Mutating a minibinder against a Butyrivibrio phospholipase C/D domain-containing protein

The target is a phospholipase C/D domain-containing protein from Butyrivibrio.

Target sequence: MALQMVHMEIAYRLIDKLDITEGKEQFILGSVAPDSVHFRDPYLVEEKIHTHLFEGCGTWSDTDDYDRWKSNIAEFRDKYAIKEPDPVKRAFLLGICVHCWTDYCNDVLVWRALQKKYIPQMTTQEFRENYYPEARLLDQWLHQNSENTKEIMSLLEQSKPVDFEDYLRAEDIEKTKQHLLHVQYDVPKADISGNKFYPKEMMTELIDAVVTDPML

Starting binder sequence: MKKYSFEEKVEVVKKYIEENPEDFYGFGGLARSVVVAKRLLGLPKDEDPFSFEELRELRRKLF

This is the structural model for those sequences.
């Protein structure tokens, strides 16, 4: 699973290619909205599966059926995003699609690739304990070093959380938005020179791959 | 109504993470810490357990 600045950077780079002329702020918001389920009480992994369009694809973080995940994303796009006449709401829904496709690509290009490299030398738990600190640090580094950060965060500030069907709740998205604006990236300079498991080049290759082929 | 120091709140979250480490990876770790703290401290539904400044410090200590 990719982290939030990675999602927003990818979405931002896709604005022109996807012809997002209205609702750029909602496109950025949609690109981080699926993870808003983490603010729910109780948190249920089934609800994360739903917002990530992962039904029938396996266990979360242990994908069995990549073709089904790709089909689920296409079905959501065709059912909701393509058919939405309001360009601002359509931008939000396309943002959801970009989030899920980015997580699909992260699973293939980063998560599984690193698992194959380091498991069985360590347990899944030990792998996660090494992976996530480095992934977080790269995400913070991206926020500090992307030429797009100021515009991305300005768009996020302008965005308006909305409910969507049984997928998303405006209350959860509001908490996510405020957390990203005020907590997540107010950090010291990120020093990625110590990264062993997740080199910067893997992150930039993921970003480039999704921007080149967004499946939308 | 009992007020909790930041250190008391951090200790509650830290013990829960030590017992449930799988629940706290990625973006969800800090979000789940907010939810867990609210539940375990018995706070009202609309009360935040941490200010933004406290959340930044929580991240530095635990993540």
């Amino acid at each position: 699973m990719a982290l939030q600045m990675v999602h927003m950077e990818i979405a931002y780079r896709l604005i022109d290619k996807l012809d997002i002329t209205e609702g750029k702020e909602q496109f950025i918001l949609g690109s981080v909205a699926p993870d808003s389920v983490h603010f729910r009480d109780p948190y249920l992994v089934e609800e994360k599966i739903h917002t990530h369009l992962f039904e029938g694809c396996g266990t979360w973080s242990d994908t069995d059926d990549y073709d089904r995940w790709k089909s689920n994303i296409a079905e959501f796009r065709d059912k909701y995003a393509i058919k939405e006449p309001d360009p601002v709401k359509r931008a939000f829904l396309l943002g959801i699609c970009v989030h899920c496709w980015t997580d699909y690509c992260n699973d293939v290009l980063v998560w599984r690739a690193l698992q194959k490299k380091y498991i069985p030398q360590m347990t899944t738990q030990e792998f996660r304990e090494n992976y996530y600190p480095e992934a977080r640090l790269l995400d913070q580094w991206l926020h500090q070093n992307s030429e797009n950060t100021k515009e991305i965060m300005s768009l996020l500030e302008q965005s308006k959380p909305v409910d969507f069907e049984d997928y998303l709740r405006a209350e959860d998205i509001e908490k996510t938005k405020q957390h990203l604006l005020h907590v997540q990236y107010d950090v010291p300079k990120a020093d990625i020179s110590g990264n062993k498991f997740y080199p910067k080049e893997m992150m930039t290759e993921l970003i480039d791959a999704v921007v080149t082929d967004p499946m939308l | 109504m009992k007020k909790y120091s930041f250190e008391e709140k951090v200790e509650v979250v830290k013990k829960y993470i030590e017992e449930n480490p799988e629940d706290f990876y990625g973006f969800g770790g800090l979000a789940r810490s907010v939810v867990v703290a609210k539940r375990l401290l018995g706070l009202p539904k609309d009360e935040d357990p941490f200010s933004f400044e406290e959340l930044r410090e929580l991240r530095r200590k635990l993540f």

All structures here are modelled, and every effect on binding is calculated from them rather than measured.

Design 1 makes the mutation R56→Q in the binder's third helix. The arginine forms a salt bridge with target D186, rests against V183 and hydrogen-bonds to the H182 backbone. Computed binding goes down sharply. The model cannot place this binder with confidence, but the likely cause is that neutral glutamine cannot keep the charge pair.

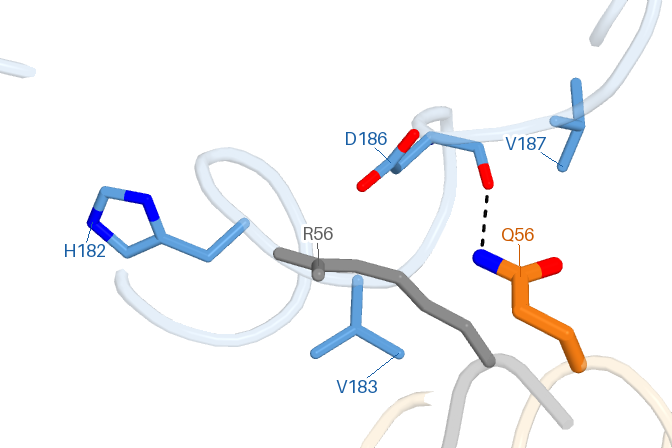
R56→Q with target H182, V183, D186 and V187, showing the old side chain in gray, the new in orange and target residues in blue. These views use one predicted model apiece and draw its polar contacts as dashes; the description keeps to bonds found in a majority of the models.

Design 2 returns to the start for A31→G in the second helix, where alanine sits against target H38 and F39. The calculation disfavors it. Glycine only grazes the two rings, so the methyl probably provides useful packing and may also steady the helix.

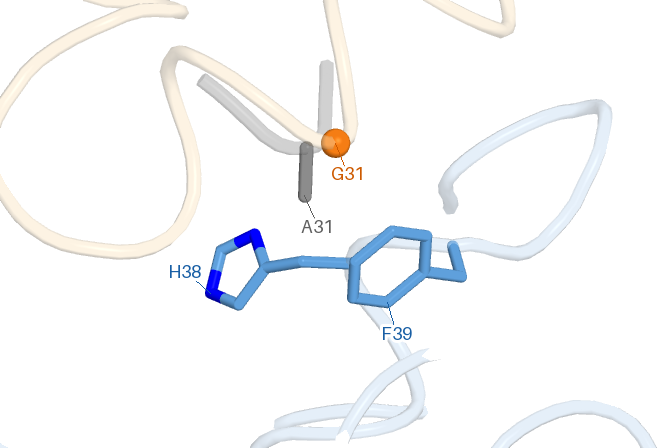
A31→G beside target H38 and F39.

Design 3 tries L55→Y, replacing a third-helix leucine that touches target V183. Predicted affinity is lower. Tyrosine reaches target H179 as well as V183, but binder F27, R32 and R56 each lose some packing, suggesting that the bulky ring shifts the fit.

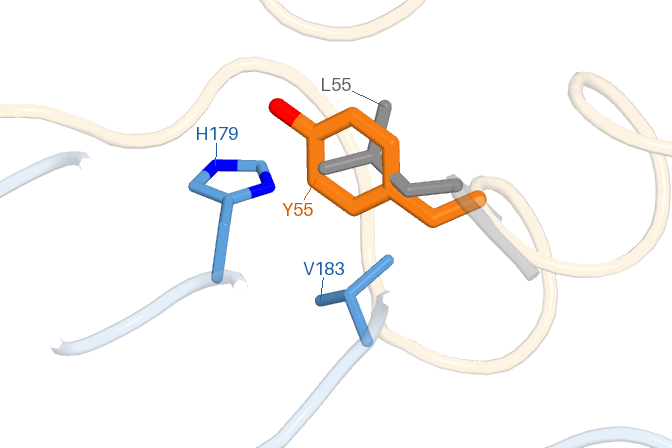
L55→Y beside target H179 and V183.

Design 4 carries V35→Q in the second helix, where valine lies against target F39 and D41. The mutation is predicted to be harmful. Glutamine hydrogen-bonds to the target's F39 backbone and touches R40 and D41, which apparently does not repay the lost nonpolar packing against F39.

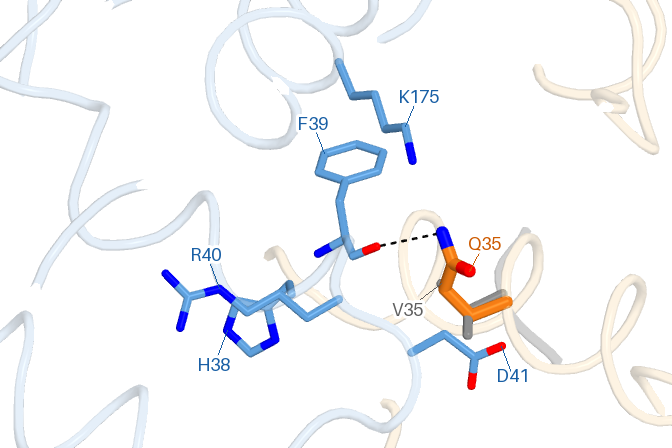
V35→Q with target F39, R40 and D41.

Design 5 introduces V34→E at a second-helix position with no lasting target contact. Computed binding goes up, and this becomes the working design. Glutamate forms a salt bridge with target K175 and a hydrogen bond to H179. Binder D48 also pairs with that lysine, binder K38 no longer sits close to it, and binder R32 gains a hydrogen bond to the target's H38 backbone. The acid probably relieves a crowding of positive charge.

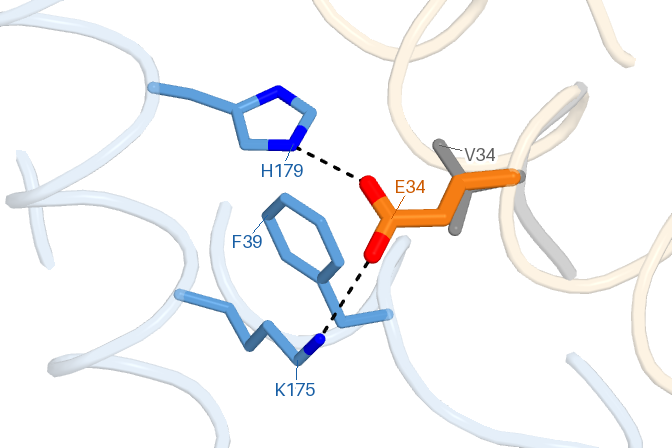
V34→E with target F39, K175 and H179.

Design 6 adds R39→L to the working design, replacing a second-helix arginine paired with target D41. By the model, it is less likely to bind. Leucine finds no consistent partner, and the bridges from binder E34 and D48 to target K175 also disappear. Losing these charge pairs likely accounts for the drop.

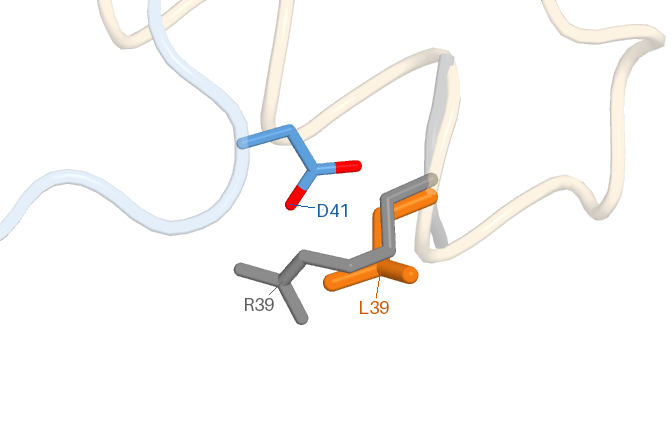
R39→L near target D41.

Design 7 tests Y25→D in a binder loop, where tyrosine hydrogen-bonds to target Q125 and leans on R128 and Y132. Predicted affinity is about the same, so tyrosine stays. Aspartate still touches target Y132 and forms a salt bridge with R128, plausibly an even trade.

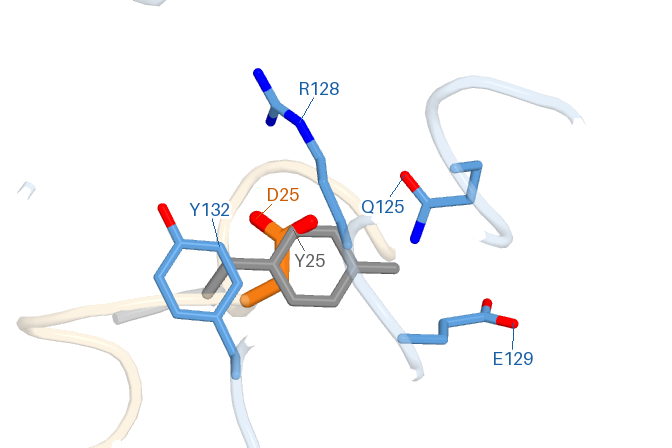
Y25→D with target Q125, R128, E129 and Y132.

Design 8 makes E22→L at a loop residue that just brushes target R128. It is predicted to be harmless but brings no gain, and is not kept. Leucine only skims target Q125 and R128, probably too lightly to matter.

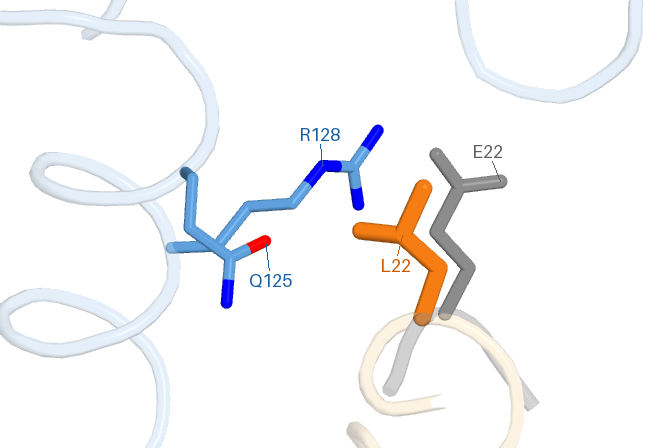
E22→L near target Q125 and R128.

Design 9 changes the neighboring loop residue, P21→K, where proline has only glancing contact with target Q125. Computed binding holds level, and proline stays. Lysine comes no more than fleetingly near target Q125 and E129, so its charge seems to go unused.

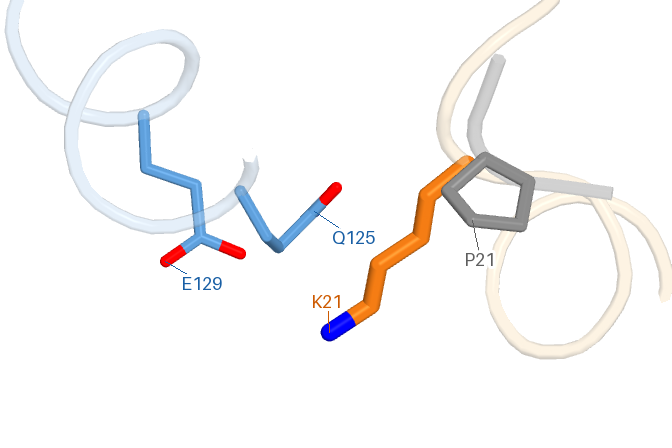
P21→K near target Q125 and E129.

Design 10 places L30→Y in the second helix, where leucine rests on target H179. This is disfavored by the calculation. Tyrosine lies against target R136 and Q184 instead, and binder R32 loses its packing and hydrogen bond with target H38. The larger ring may be nudging the helix out of position.

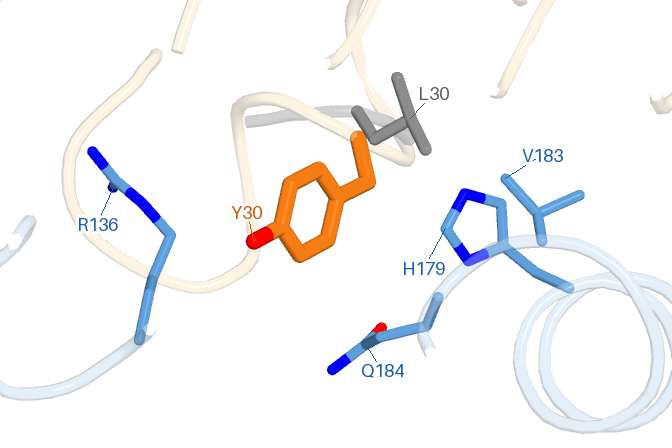
L30→Y with target R136, H179, V183 and Q184.

Design 11 brings R59→Q to the third helix. In the working design, this arginine hydrogen-bonds to the backbone of target Q184. Predicted affinity is higher, and the mutation is carried forward alongside V34→E. Glutamine keeps the same bond, while binder Y25 loses its bond to target Q125 and binder F27 leaves target T176. These contacts do not explain the gain.

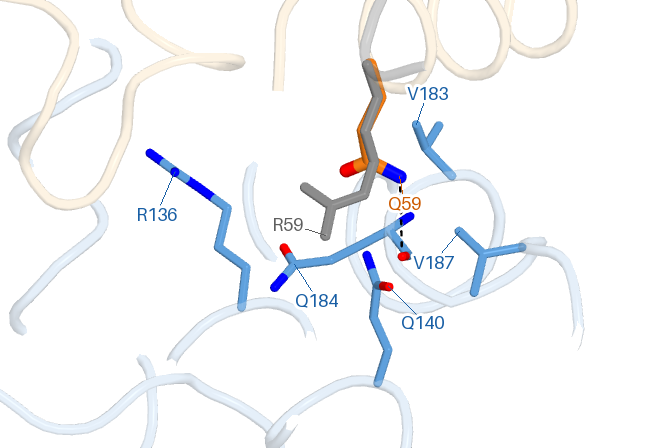
R59→Q with target R136, Q140, V183 and Q184.

Design 12 tries F27→L in the binder loop, where phenylalanine now lies against target L3. The calculation has no clear preference, and phenylalanine is retained. Leucine touches target M1, L3 and Y132, so one nonpolar side chain appears to stand in for the other.

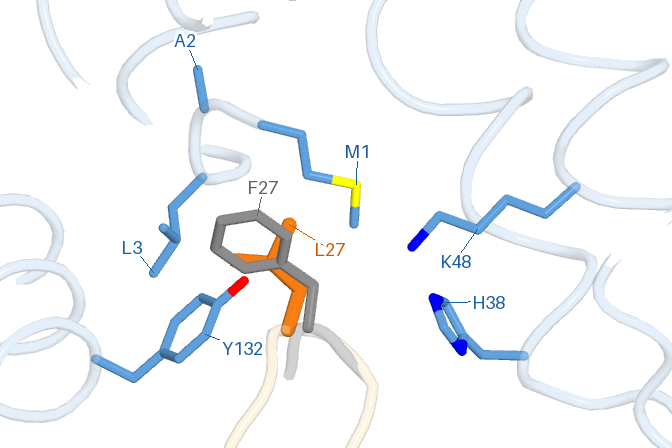
F27→L with target M1, L3 and Y132.

Design 13 repeats Y25→D on the current working design. Here tyrosine contacts target E129 and Y132, and its backbone hydrogen-bonds to target R136. Computed binding is again essentially unchanged, and the mutation is set aside. Aspartate pairs with target R128, which may offset the contacts given up.

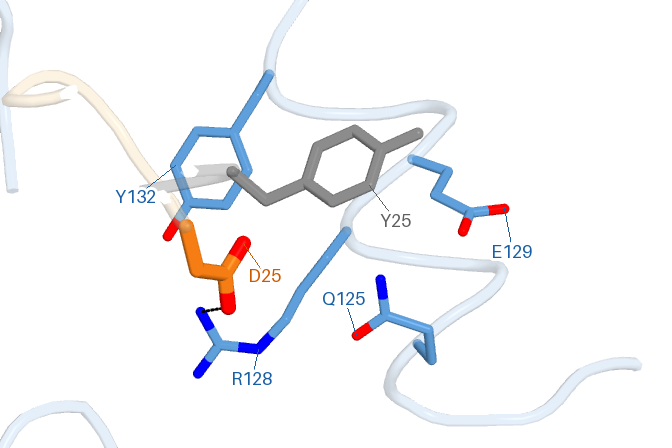
Y25→D beside target Q125, R128, E129 and Y132.

Design 14 makes L55→V, with the leucine now spanning target H179 and V183. Predicted affinity is much lower. Valine reaches only V183, both salt bridges to target K175 vanish, and binder R32 loses its bond to the target's H38 backbone. Together with the tyrosine result, this suggests a site that suits leucine's size and shape.

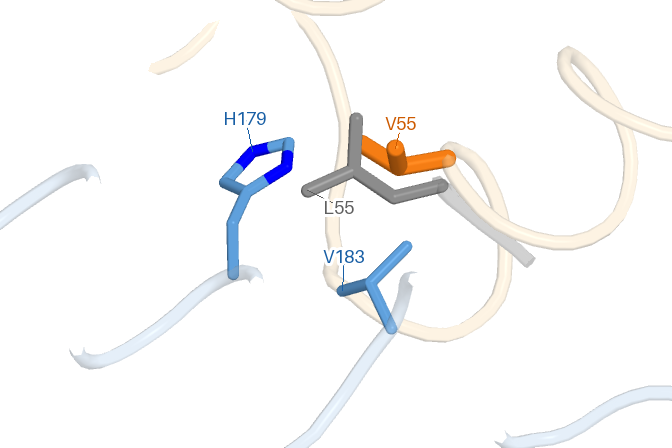
L55→V beside target H179 and V183.

Design 15 tests Q59→H, replacing the glutamine bonded to the backbone of target Q184. Computed binding goes down. Histidine touches Q184 without making that hydrogen bond, perhaps because its rigid ring cannot aim a donor as the flexible glutamine and arginine do.

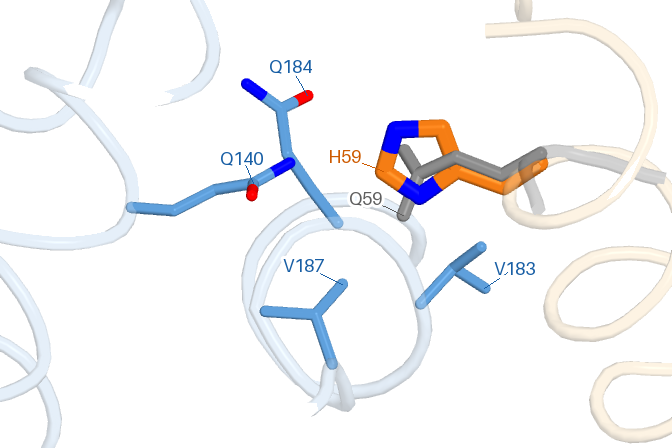
Q59→H with target Q140, V183, Q184 and V187.

Design 16 introduces V35→Y at the valine that meets target F39 and D41. The model rates it less likely to bind. Tyrosine settles against target D41 and P42, and binder R32 loses its hydrogen bonds to the target backbone at H38 and R40. Like glutamine, tyrosine gives up the packing on F39, so a compact nonpolar residue seems to fit better.

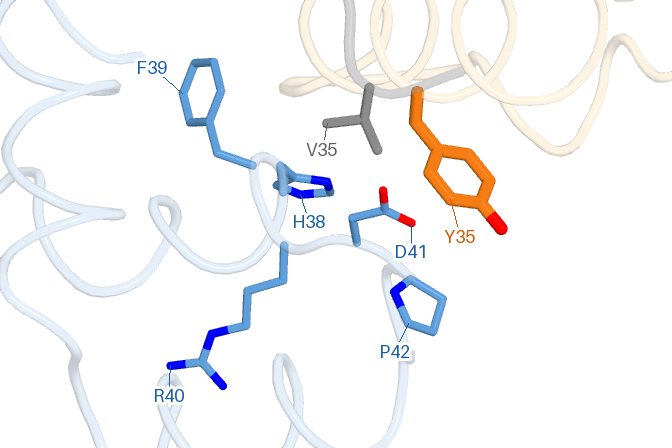
V35→Y with target H38, F39, R40, D41 and P42.

Design 17 carries F27→N, replacing the loop phenylalanine that touches target L3. It is predicted to be helpful and joins the working design. Asparagine nestles among target M1, L3, Q4 and D35, hydrogen-bonding to D35 and to the backbone of A2 and Q4. Binder Y25 regains its bond to target Q125, although binder L30 and D48 lose hold of target H179 and K175, respectively. The small amide likely satisfies polar groups that neither phenylalanine nor leucine can.

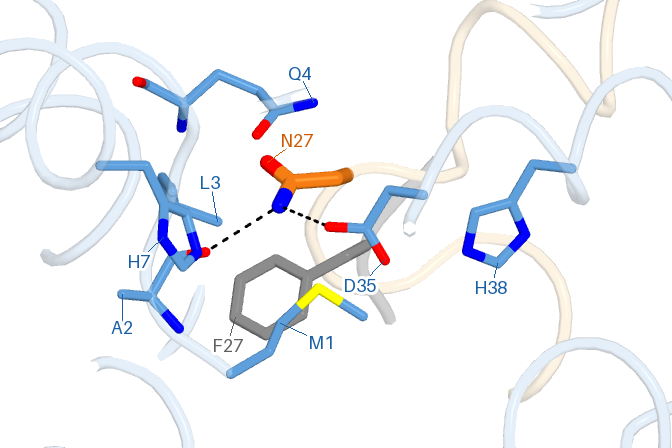
F27→N with target M1, A2, L3, Q4 and D35.

The best design overall is design 17, V34→E + R59→Q + F27→N. Its predicted affinity is far higher than that of the start, and its interface is modelled with confidence.

Final binder sequence: MKKYSFEEKVEVVKKYIEENPEDFYGNGGLARSEVVAKRLLGLPKDEDPFSFEELRELQRKLF

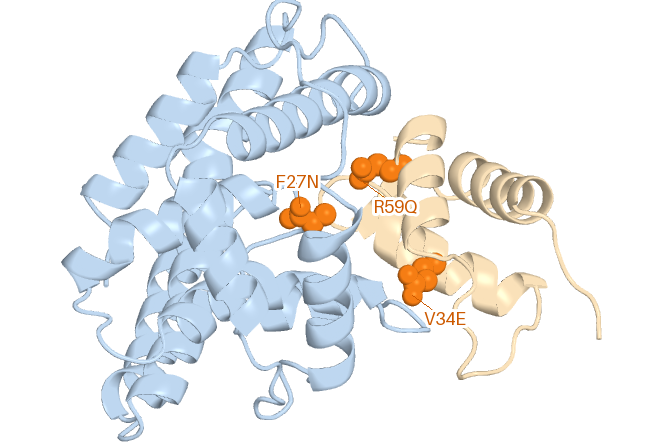
The final complex, with the target pale blue, the binder pale orange and the side chains that differ from the start as orange spheres.

Against this target, the predictions favor closely fitted nonpolar residues flanked by matched charges. On the binder's second helix, small A31 and V35 cover the target's H38 and F39 patch, R32 bonds to the nearby target backbone, and R39 pairs with target D41. An acid is favored at binder position 34, near target K175 and H179, though only its hydrogen bond to H179 persists in the final model. On the third helix, F52 and L55 lie against target V183, and R56 pairs with target D186. Leucine at 55 and arginine at 56 are the residues whose replacement brings the largest predicted losses.

Neutral amides that can bond to the target backbone are favored at binder positions 27 and 59, as asparagine and glutamine respectively. Binder loop positions 21, 22 and 25 tolerate the substitutions tried. The calculations argue against removing the arginines at 39 and 56, shrinking 31 or 55, placing tyrosine at 30, 35 or 55, and using glutamine at 35 or histidine at 59.